# Designing a minibinder against an Enterococcus acetyltransferase

The target is a GNAT family N-acetyltransferase from Enterococcus.

Target sequence: MNILTSERLIYRPNEMKDLETLVKLCNEKTYRRWFYFLPKLNEKRGKAQIEKNGKLWRGVIDITKDQYAFAIEEKCSGNLVGSVEVSKYHGKKRLKHFEVGYYIGEDYQNKGYATEAVNQVIDWVKPYLEEAQEELRIFGKVEHKNYASCRVLEKAGFKQVRKTLLCQIYERRLN

Starting binder: GPEETIKIIDEIYEIAKKNYEEKDFSNDPEMKKAYKELLDRLENMQKIAKEGGPEVFDDEGRYKALKEVKEAVKN

Folding the sequences together gives this model.
Amino acid sequence: MNILTSERLIYRPNEMKDLETLVKLCNEKTYRRWFYFLPKLNEKRGKAQIEKNGKLWRGVIDITKDQYAFAIEEKCSGNLVGSVEVSKYHGKKRLKHFEVGYYIGEDYQNKGYATEAVNQVIDWVKPYLEEAQEELRIFGKVEHKNYASCRVLEKAGFKQVRKTLLCQIYERRLN
Amino acid sequence: GPEETIKIIDEIYEIAKKNYEEKDFSNDPEMKKAYKELLDRLENMQKIAKEGGPEVFDDEGRYKALKEVKEAVKN
């Protein structure tokens, strides 16, 4: 079982008890605005997502083939507050680099949780990158006008390295 | 509604495809990659809507975001 902790947060595989809150988080106004390219989540899709995540975490960890997402639980309340993930794989295409992604629920924003989570998942992935002889750097893509996400990545030690058609590209070197 | 959201996805796709095929990216290979990524994203959205119904993307937040994407590809 892969369980991590940081100052205020617990990081774990999704569990079926998460289902109702997961559906709520993935349908929040902020989520819909910035993850517009992902379909609405209902109980059926949520259950399938939790089952897929659980199967992945019970397997052998291979960060070069799979994307690894942690559910984020707040220590003080026990509430599911979001997710953080790292991946090299995106659908049917292999990325040439690793990317971090995250979402923190609207009720839990502006507490530094996103920055805390990004730092924790980077600490977790670094030894796997070293073992796989991968480059020790990670990227974050931020949609234009998502200034809150820009600040999160900057606080997590990322630097803006490029602007594209829709996104600002951030990089953090891990060595 | 659902029809409006699918219509704007299709409109963005056609504009982005035309730009991807017709624009000269010799001096901006990163912009070419950005168009390809957008096309791949839109194709995936079209596939999901065809399989699961158009309502899976139908909400104000997504529509607002798609309108901004449409303006970006028009320029």
């Amino acid at each position: 079982m892969n369980i991590l902790t940081s100052e205020r947060l617990i990081y774990r595989p999704n569990e079926m008890k998460d289902l109702e809150t997961l559906v709520k988080l993935c349908n929040e106004k902020t989520y819909r605005r910035w993850f517009y390219f992902l379909p609405k989540l209902n109980e059926k899709r949520g259950k399938a997502q939790i089952e897929k995540n659980g199967k992945l975490w019970r397997g052998v960890i291979d960060i070069t083939k799979d994307q690894y997402a942690f559910a984020i639980e707040e220590k003080c309340s026990g509430n599911l507050v979001g997710s953080v993930e790292v991946s090299k794989y995106h659908g049917k295409k292999r990325l040439k680099h690793f990317e971090v992604g995250y979402y923190i629920g609207e009720d839990y924003q502006n507490k530094g949780y996103a920055t805390e989570a990004v730092n924790q998942v980077i600490d977790w992935v670094k030894p796997y990158l070293e073992e796989a002889q991968e480059e020790l750097r990670i990227f974050g893509k931020v949609e234009h006008k998502n200034y809150a996400s820009c600040r999160v990545l900057e606080k997590a030690g990322f630097k803006q390295v490029r602007k594209t058609l829709l996104c600002q590209i951030y990089e953090r070197r891990l060595n | 509604g659902p029809e409006e959201t699918i219509k704007i996805i299709d409109e963005i796709y056609e504009i982005a495809k035309k730009n991807y095929e017709e624009k000269d990216f010799s001096n901006d290979p990163e912009m070419k990659k950005a168009y390809k990524e957008l096309l791949d994203r839109l194709e995936n959205m079209q596939k999901i809507a065809k399989e699961g119904g158009p309502e899976v993307f139908d909400d104000e937040g997504r529509y607002k975001a798609l309108k901004e994407v449409k303006e970006a590809v028009k320029n």

Every structure and outcome here is computed, and none has been confirmed by experiment.

## The binder's third helix

When K36R and R62K are applied together, contact with the target is predicted to weaken. Binder position 36 makes no steady contact with either side chain. Arg62, in helix 3, lies against the target's Arg32 and Tyr36 and hydrogen-bonds to the backbone of Tyr36 and Leu38. Lysine keeps these contacts and adds a bond to the Phe35 backbone, but the binder's Glu55 loses its backbone hydrogen bond with target Lys40. Arginine's broad tip may fit better, though the substitutions are not tested separately. The starting design remains the current lead.

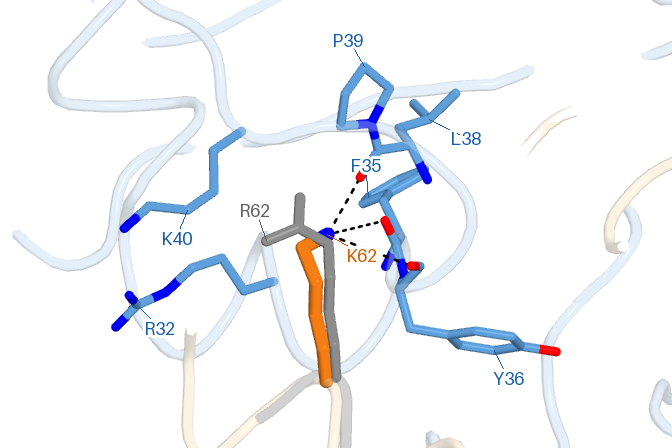
R62K near the target's Arg32, Tyr36 and Leu38, with the old side chain in gray, the new one in orange and target residues in blue. The close-ups each come from a single predicted structure, whose polar contacts are dashed; some don't hold up in repeat predictions, and the text doesn't count them.

Per the model, A65S probably impairs recognition severely. Ala65, also in helix 3, rests against the target's Arg33 and Tyr36, and with serine the binder can no longer be placed reliably. A hydroxyl may be costly to bury here, and serine is also a poorer helix former. Alanine stays.

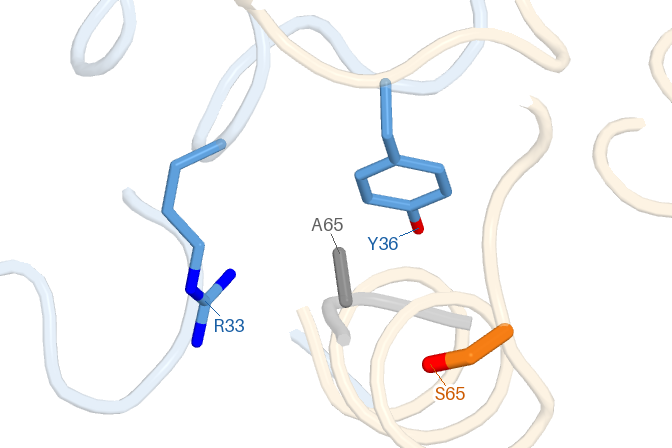
A65S laid onto the earlier design's pose, beside target Arg33 and Tyr36.

## The binder's loop and second helix

For D58Y, the predicted effect on binding is neutral. This loop residue makes a backbone hydrogen bond with target Lys40 as either aspartate or tyrosine, which may explain the tolerance, although binder Glu55 loses its own bond to Lys40. The substitution is not kept.

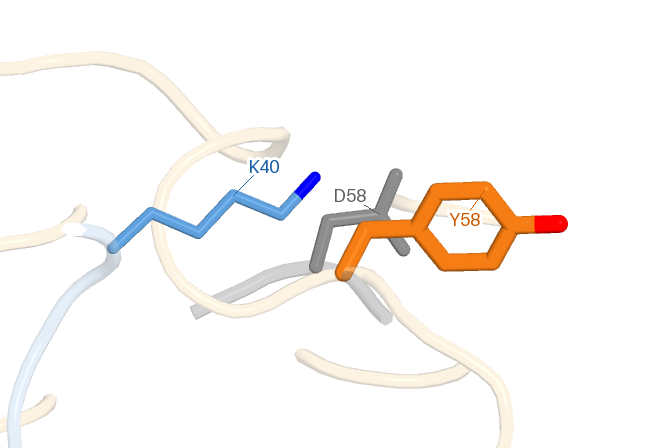
D58Y beside target Lys40.

V56I leaves the binder neither more nor less potent in the prediction. Val56, in the same loop, touches the target's Pro39 and bonds backbone to backbone with Lys40. Isoleucine does both and also reaches target Arg45, to no evident benefit, so valine stays.

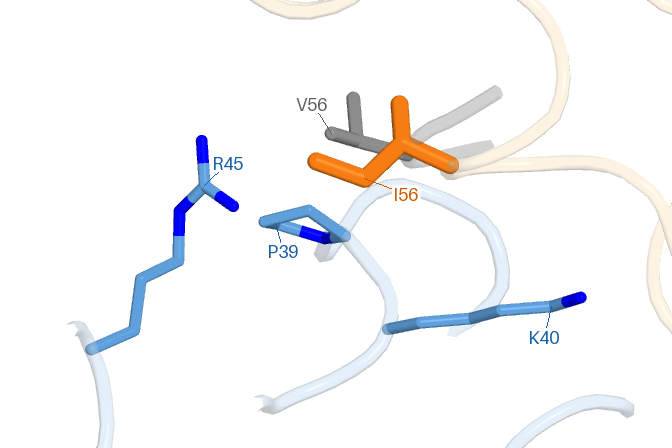
V56I with target Pro39, Lys40 and Arg45.

The F57Q mutant should bind less avidly than the current lead. The loop's Phe57 covers the target's Phe37, Leu38 and Pro39, whereas glutamine only grazes Lys40. Other contacts shift too: binder Glu60 gains a salt bridge to target Lys29, while binder Arg41 loses its hydrogen bond to target Tyr36. A flexible, polar side chain seems a poor replacement for a ring on this nonpolar patch, and the variant is dropped.

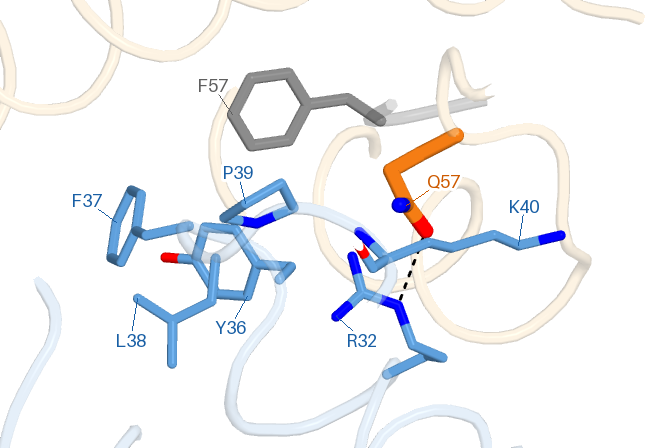
F57Q near target Phe37, Leu38, Pro39 and Lys40.

With M45L in place, the binder is expected to hold the target more loosely. Both side chains touch target Phe37 from helix 2, but with leucine the binder's Val56 loses its contacts with Pro39 and Lys40, and Glu55 its bond to Lys40. A new salt bridge from binder Glu60 to target Lys29 does not compensate. Branched leucine may seat the loop differently from pliable methionine, which is retained.

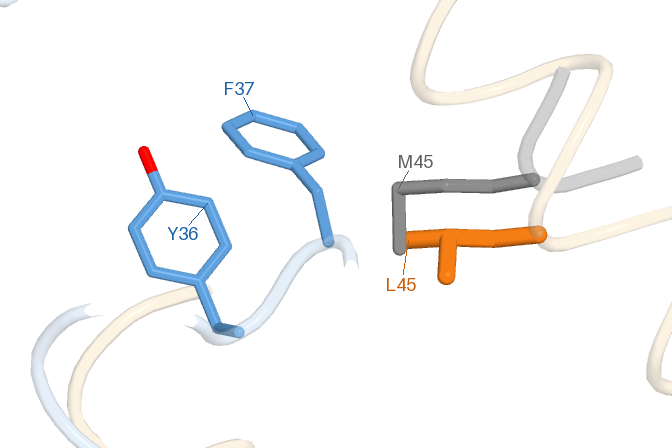
M45L beside target Tyr36 and Phe37.

When I48V is applied, predicted contact should persist essentially unchanged. This helix 2 position touches target Pro39 with either residue, so isoleucine's extra carbon appears dispensable. The current lead stands.

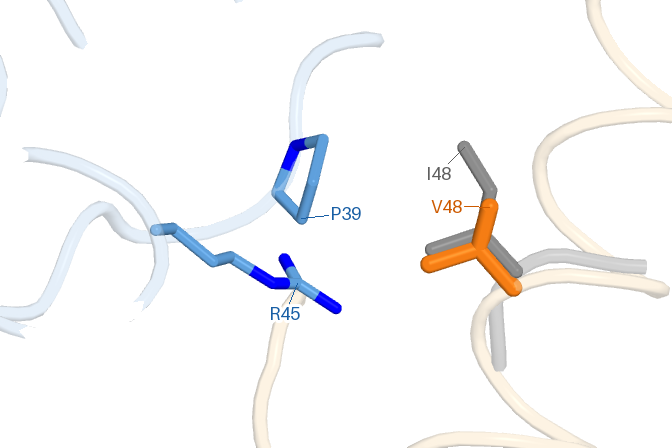
I48V with target Pro39 and Arg45.

Per the model, R41Q and F57Y together probably enhance recognition. In helix 2, Gln41 still lies against target Phe37 but gives up arginine's hydrogen bond to Tyr36 and salt bridge to Glu143. Binder Leu38 also loses touch with target Leu166. Tyr57 preserves the ring's packing on Phe37, Leu38 and Pro39 and adds a hydrogen bond to the Phe37 backbone. That bond could help, as could shedding a positive charge near a surface rich in lysine and arginine, but neither substitution can take sole credit. This variant becomes the current lead.

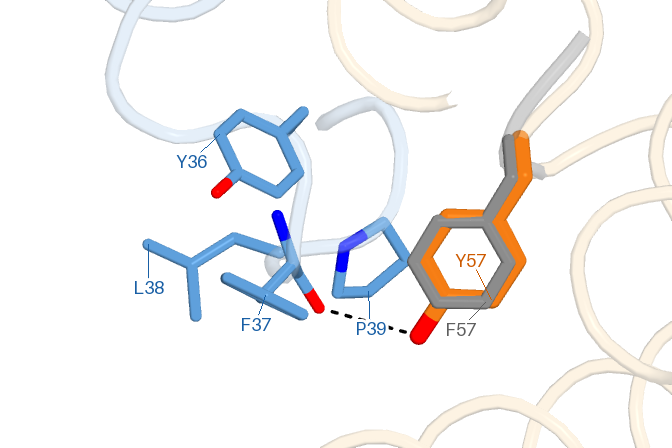
F57Y with target Tyr36, Phe37, Leu38 and Pro39.

## The early turns of the second helix

A34E is predicted to be unfavorable for binding. Binder Ala34 only brushes the target's Thr164 and Leu165, while glutamate presses against Thr164. Elsewhere, binder Asp40 loses its salt bridge to target Lys93, and binder Asp59 and Arg62 lose their packing with Lys40 and Arg32, respectively. The larger side chain may nudge the whole binder out of position. Alanine stays.

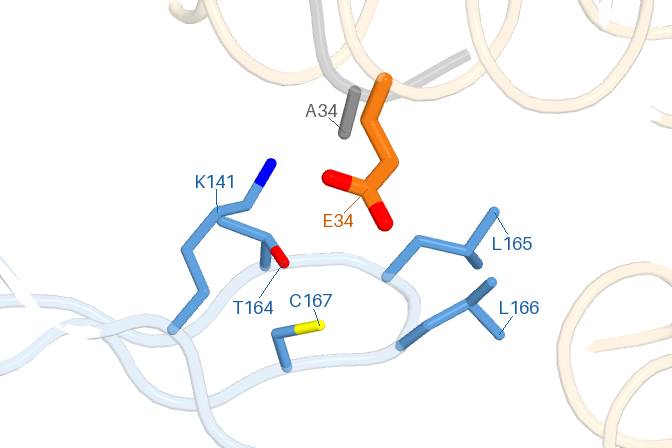
A34E near target Lys141, Thr164, Leu165 and Leu166.

K33Q leaves the binder's modelled potency about where it was. Neither lysine nor glutamine at this position touches the target steadily, and the substitution is not kept.

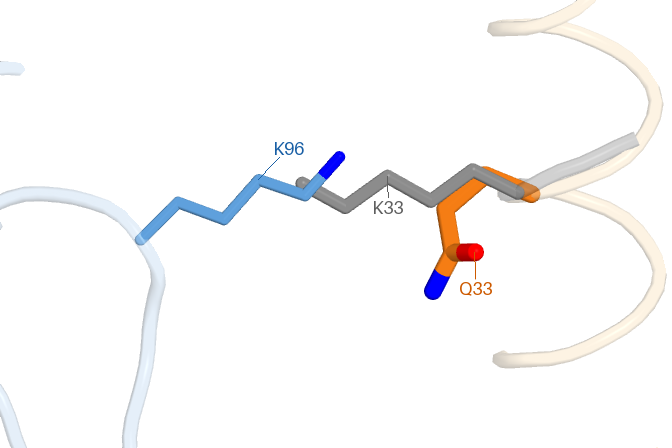
K33Q with target Lys96.

## The loop and its flanking helices

The P54K mutant should bind much as the current lead does. This loop position has no steady target contact before or after, so the new charge has no apparent partner. Proline stays.

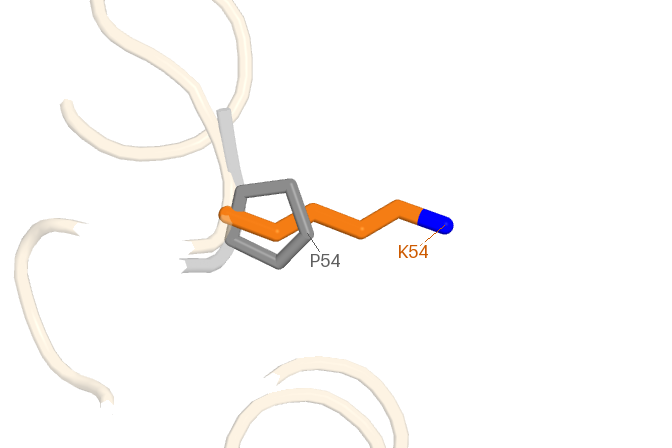
P54K, with no target residue close enough to be drawn.

With E55Q and R62E in place, the binder is predicted to bind far more loosely, and in a different pose. Glu55 only grazed target Lys40, and Gln55 makes glancing contacts elsewhere. Glu62 abandons arginine's site by the target's Arg32, Tyr36, Leu38 and Lys40 for Thr164, Leu165 and Leu166. Reversing the charge might look attractive beside Arg32, but glutamate cannot donate hydrogen bonds to backbone carbonyls as arginine can. That is a plausible cause, though not an isolated one. Both substitutions are discarded.

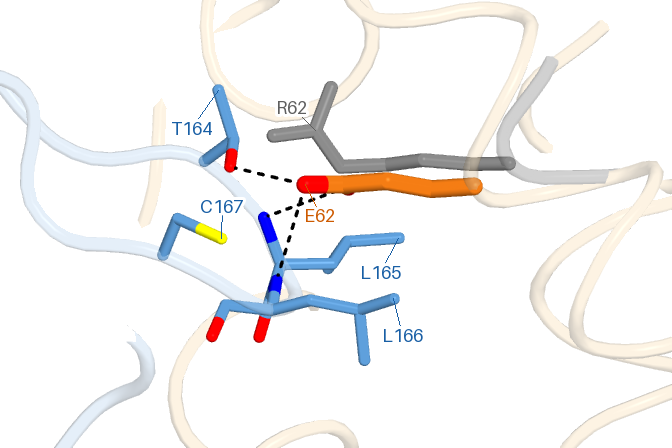
R62E near target Thr164, Leu165 and Leu166, with the old binder laid onto the new pose.

When A34E and Y57F are applied, modelled contact with the target weakens. Glu34 now forms a salt bridge with target Arg162 and a hydrogen bond to the Leu165 backbone, yet the same distant contacts disappear as with A34E alone. Phe57 keeps target Leu38 and Pro39 but loses both packing and hydrogen bonding with Phe37. Since A34E is already unfavorable by itself, this variant does not establish what the tyrosine hydroxyl is worth. The current lead stands.

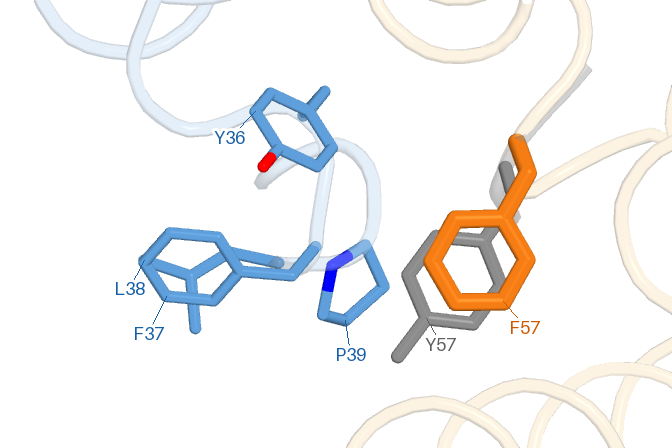
Y57F with target Tyr36, Phe37, Leu38 and Pro39.

Per the model, D59E probably leaves recognition intact. Either acid at this loop position forms a salt bridge with target Arg32. Glutamate no longer touches Lys40, and binder Asp58 loses its bond there, while binder Leu38 regains target Leu166. The charge may matter more than the length, and aspartate stays.

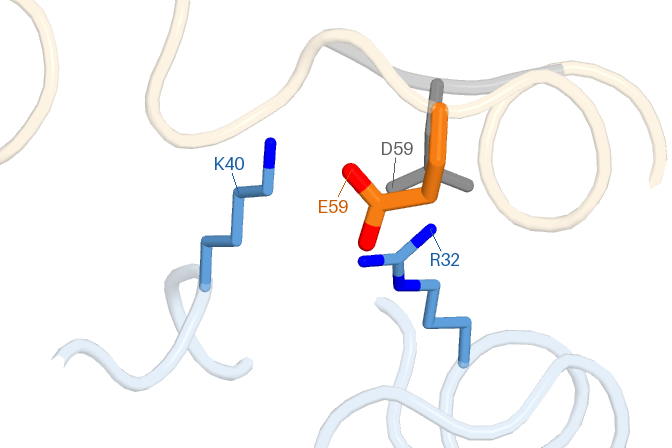
D59E with target Arg32 and Lys40.

The pairing of R62A and A65I is predicted to be strongly unfavorable. Ala62 still touches target Tyr36 but loses the backbone hydrogen bonds and the packing with Arg32 and Lys40. Ile65 keeps Tyr36 and loses Arg33, while binder Val69 comes away from Tyr36. Missing bonds at 62, extra bulk at 65, or both could be responsible. Neither substitution is kept.

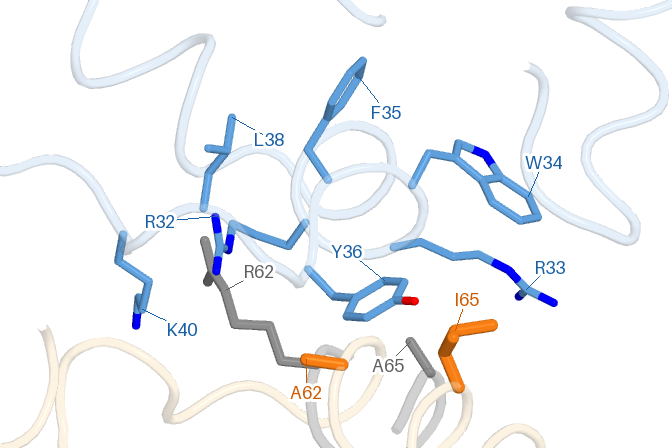
R62A and A65I near target Arg32, Arg33, Tyr36, Leu38 and Lys40.

G61I renders the binder more potent in the prediction. Gly61, in helix 3, makes no steady contact, whereas isoleucine settles against the target's Lys29, Arg32 and Arg33. These charged residues have long hydrocarbon stems, which likely give it a nonpolar surface to rest on. Binder Asp59 loses some packing with Arg32, but the variant becomes the current lead.

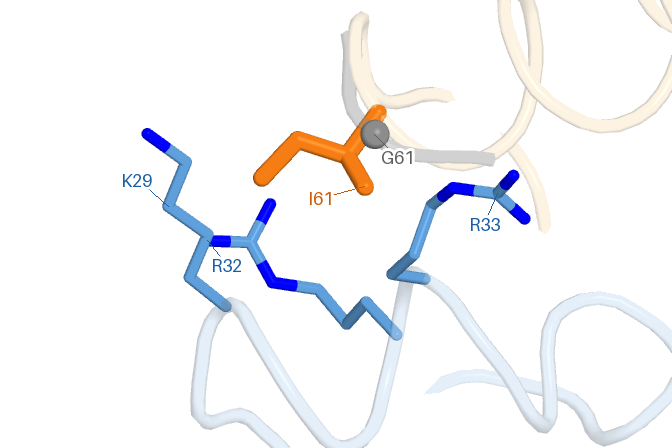
G61I with target Lys29, Arg32 and Arg33.

The mutant carrying K33P and Y57V should bind far less avidly than the current lead. Lys33 only skimmed target Lys96, but proline may distort helix 2. Val57 loses all of tyrosine's contacts with the target's Phe37, Leu38 and Pro39, and neighboring Val56 also lets go of Pro39. The result fits a need for a ring at 57, though proline may share the blame. The variant is dropped.

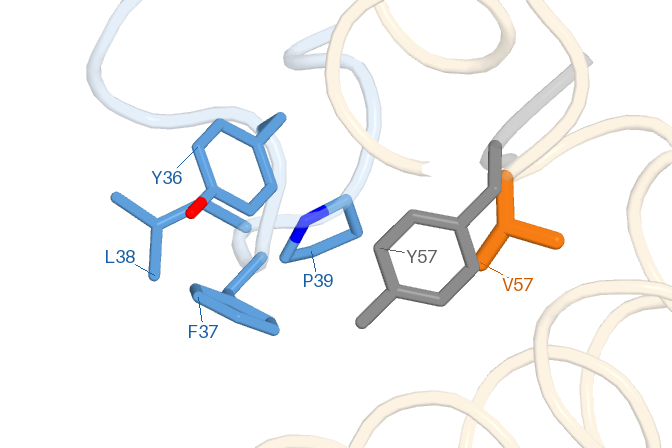
Y57V near target Tyr36, Phe37, Leu38 and Pro39.

With G52A in place, the binder is expected to bind more tightly. Gly52, at the end of helix 2, has no steady contact, and alanine only grazes target Arg45, so contacts explain little. Alanine may instead steady the helix leading into the loop. The substitution is kept.

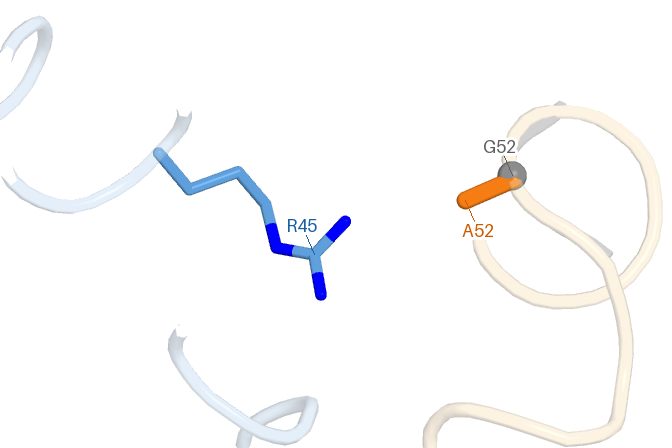
G52A beside target Arg45.

## What the target wants from a binder

The best design carries R41Q, G52A, F57Y and G61I. Its modelled interface is confident, and it is predicted to bind far better than the starting design.

Final binder: GPEETIKIIDEIYEIAKKNYEEKDFSNDPEMKKAYKELLDQLENMQKIAKEAGPEVYDDEIRYKALKEVKEAVKN

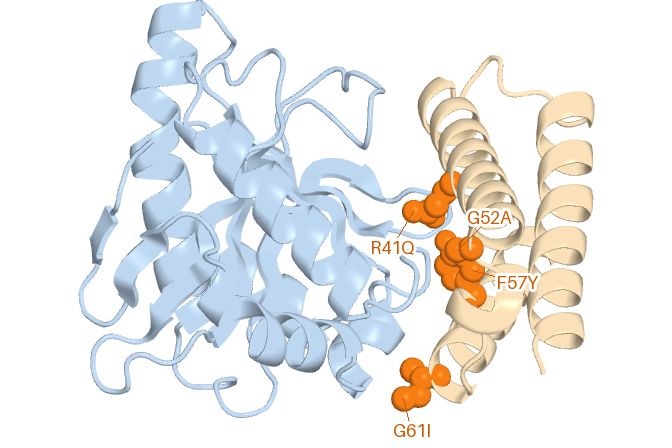
The whole final complex, with the target in pale blue, the binder in pale orange and side chains that differ from the start as orange spheres.

The predictions favor a binder built around the target's loop from Tyr36 to Lys40. Binder position 57 wants an aromatic ring over Phe37, Leu38 and Pro39, with tyrosine favored in combination with Gln41. Methionine suits position 45, and either valine or isoleucine serves at 48 and 56. Binder residues 56 and 58 hold target Lys40 through backbone hydrogen bonds.

In helix 3, the predictions favor isoleucine at 61 against the stems of the target's Lys29, Arg32 and Arg33, arginine at 62 for backbone hydrogen bonds, and alanine at 65 against Tyr36. Binder Leu66 and Val69 complete the packing on Tyr36, while Met31 and Tyr35 cover target Leu165, though none of these was varied. Acidic binder residues at 37, 40, 59 and 68 pair with the target's Lys141, Lys93, Arg32 and Arg33, respectively, and alanine is preferred to glycine at 52.

The predictions argue against glutamate at 34, leucine at 45, serine at 65 and losing the ring at 57. Every variant that replaces Arg62 also fares worse, although each carries a second substitution.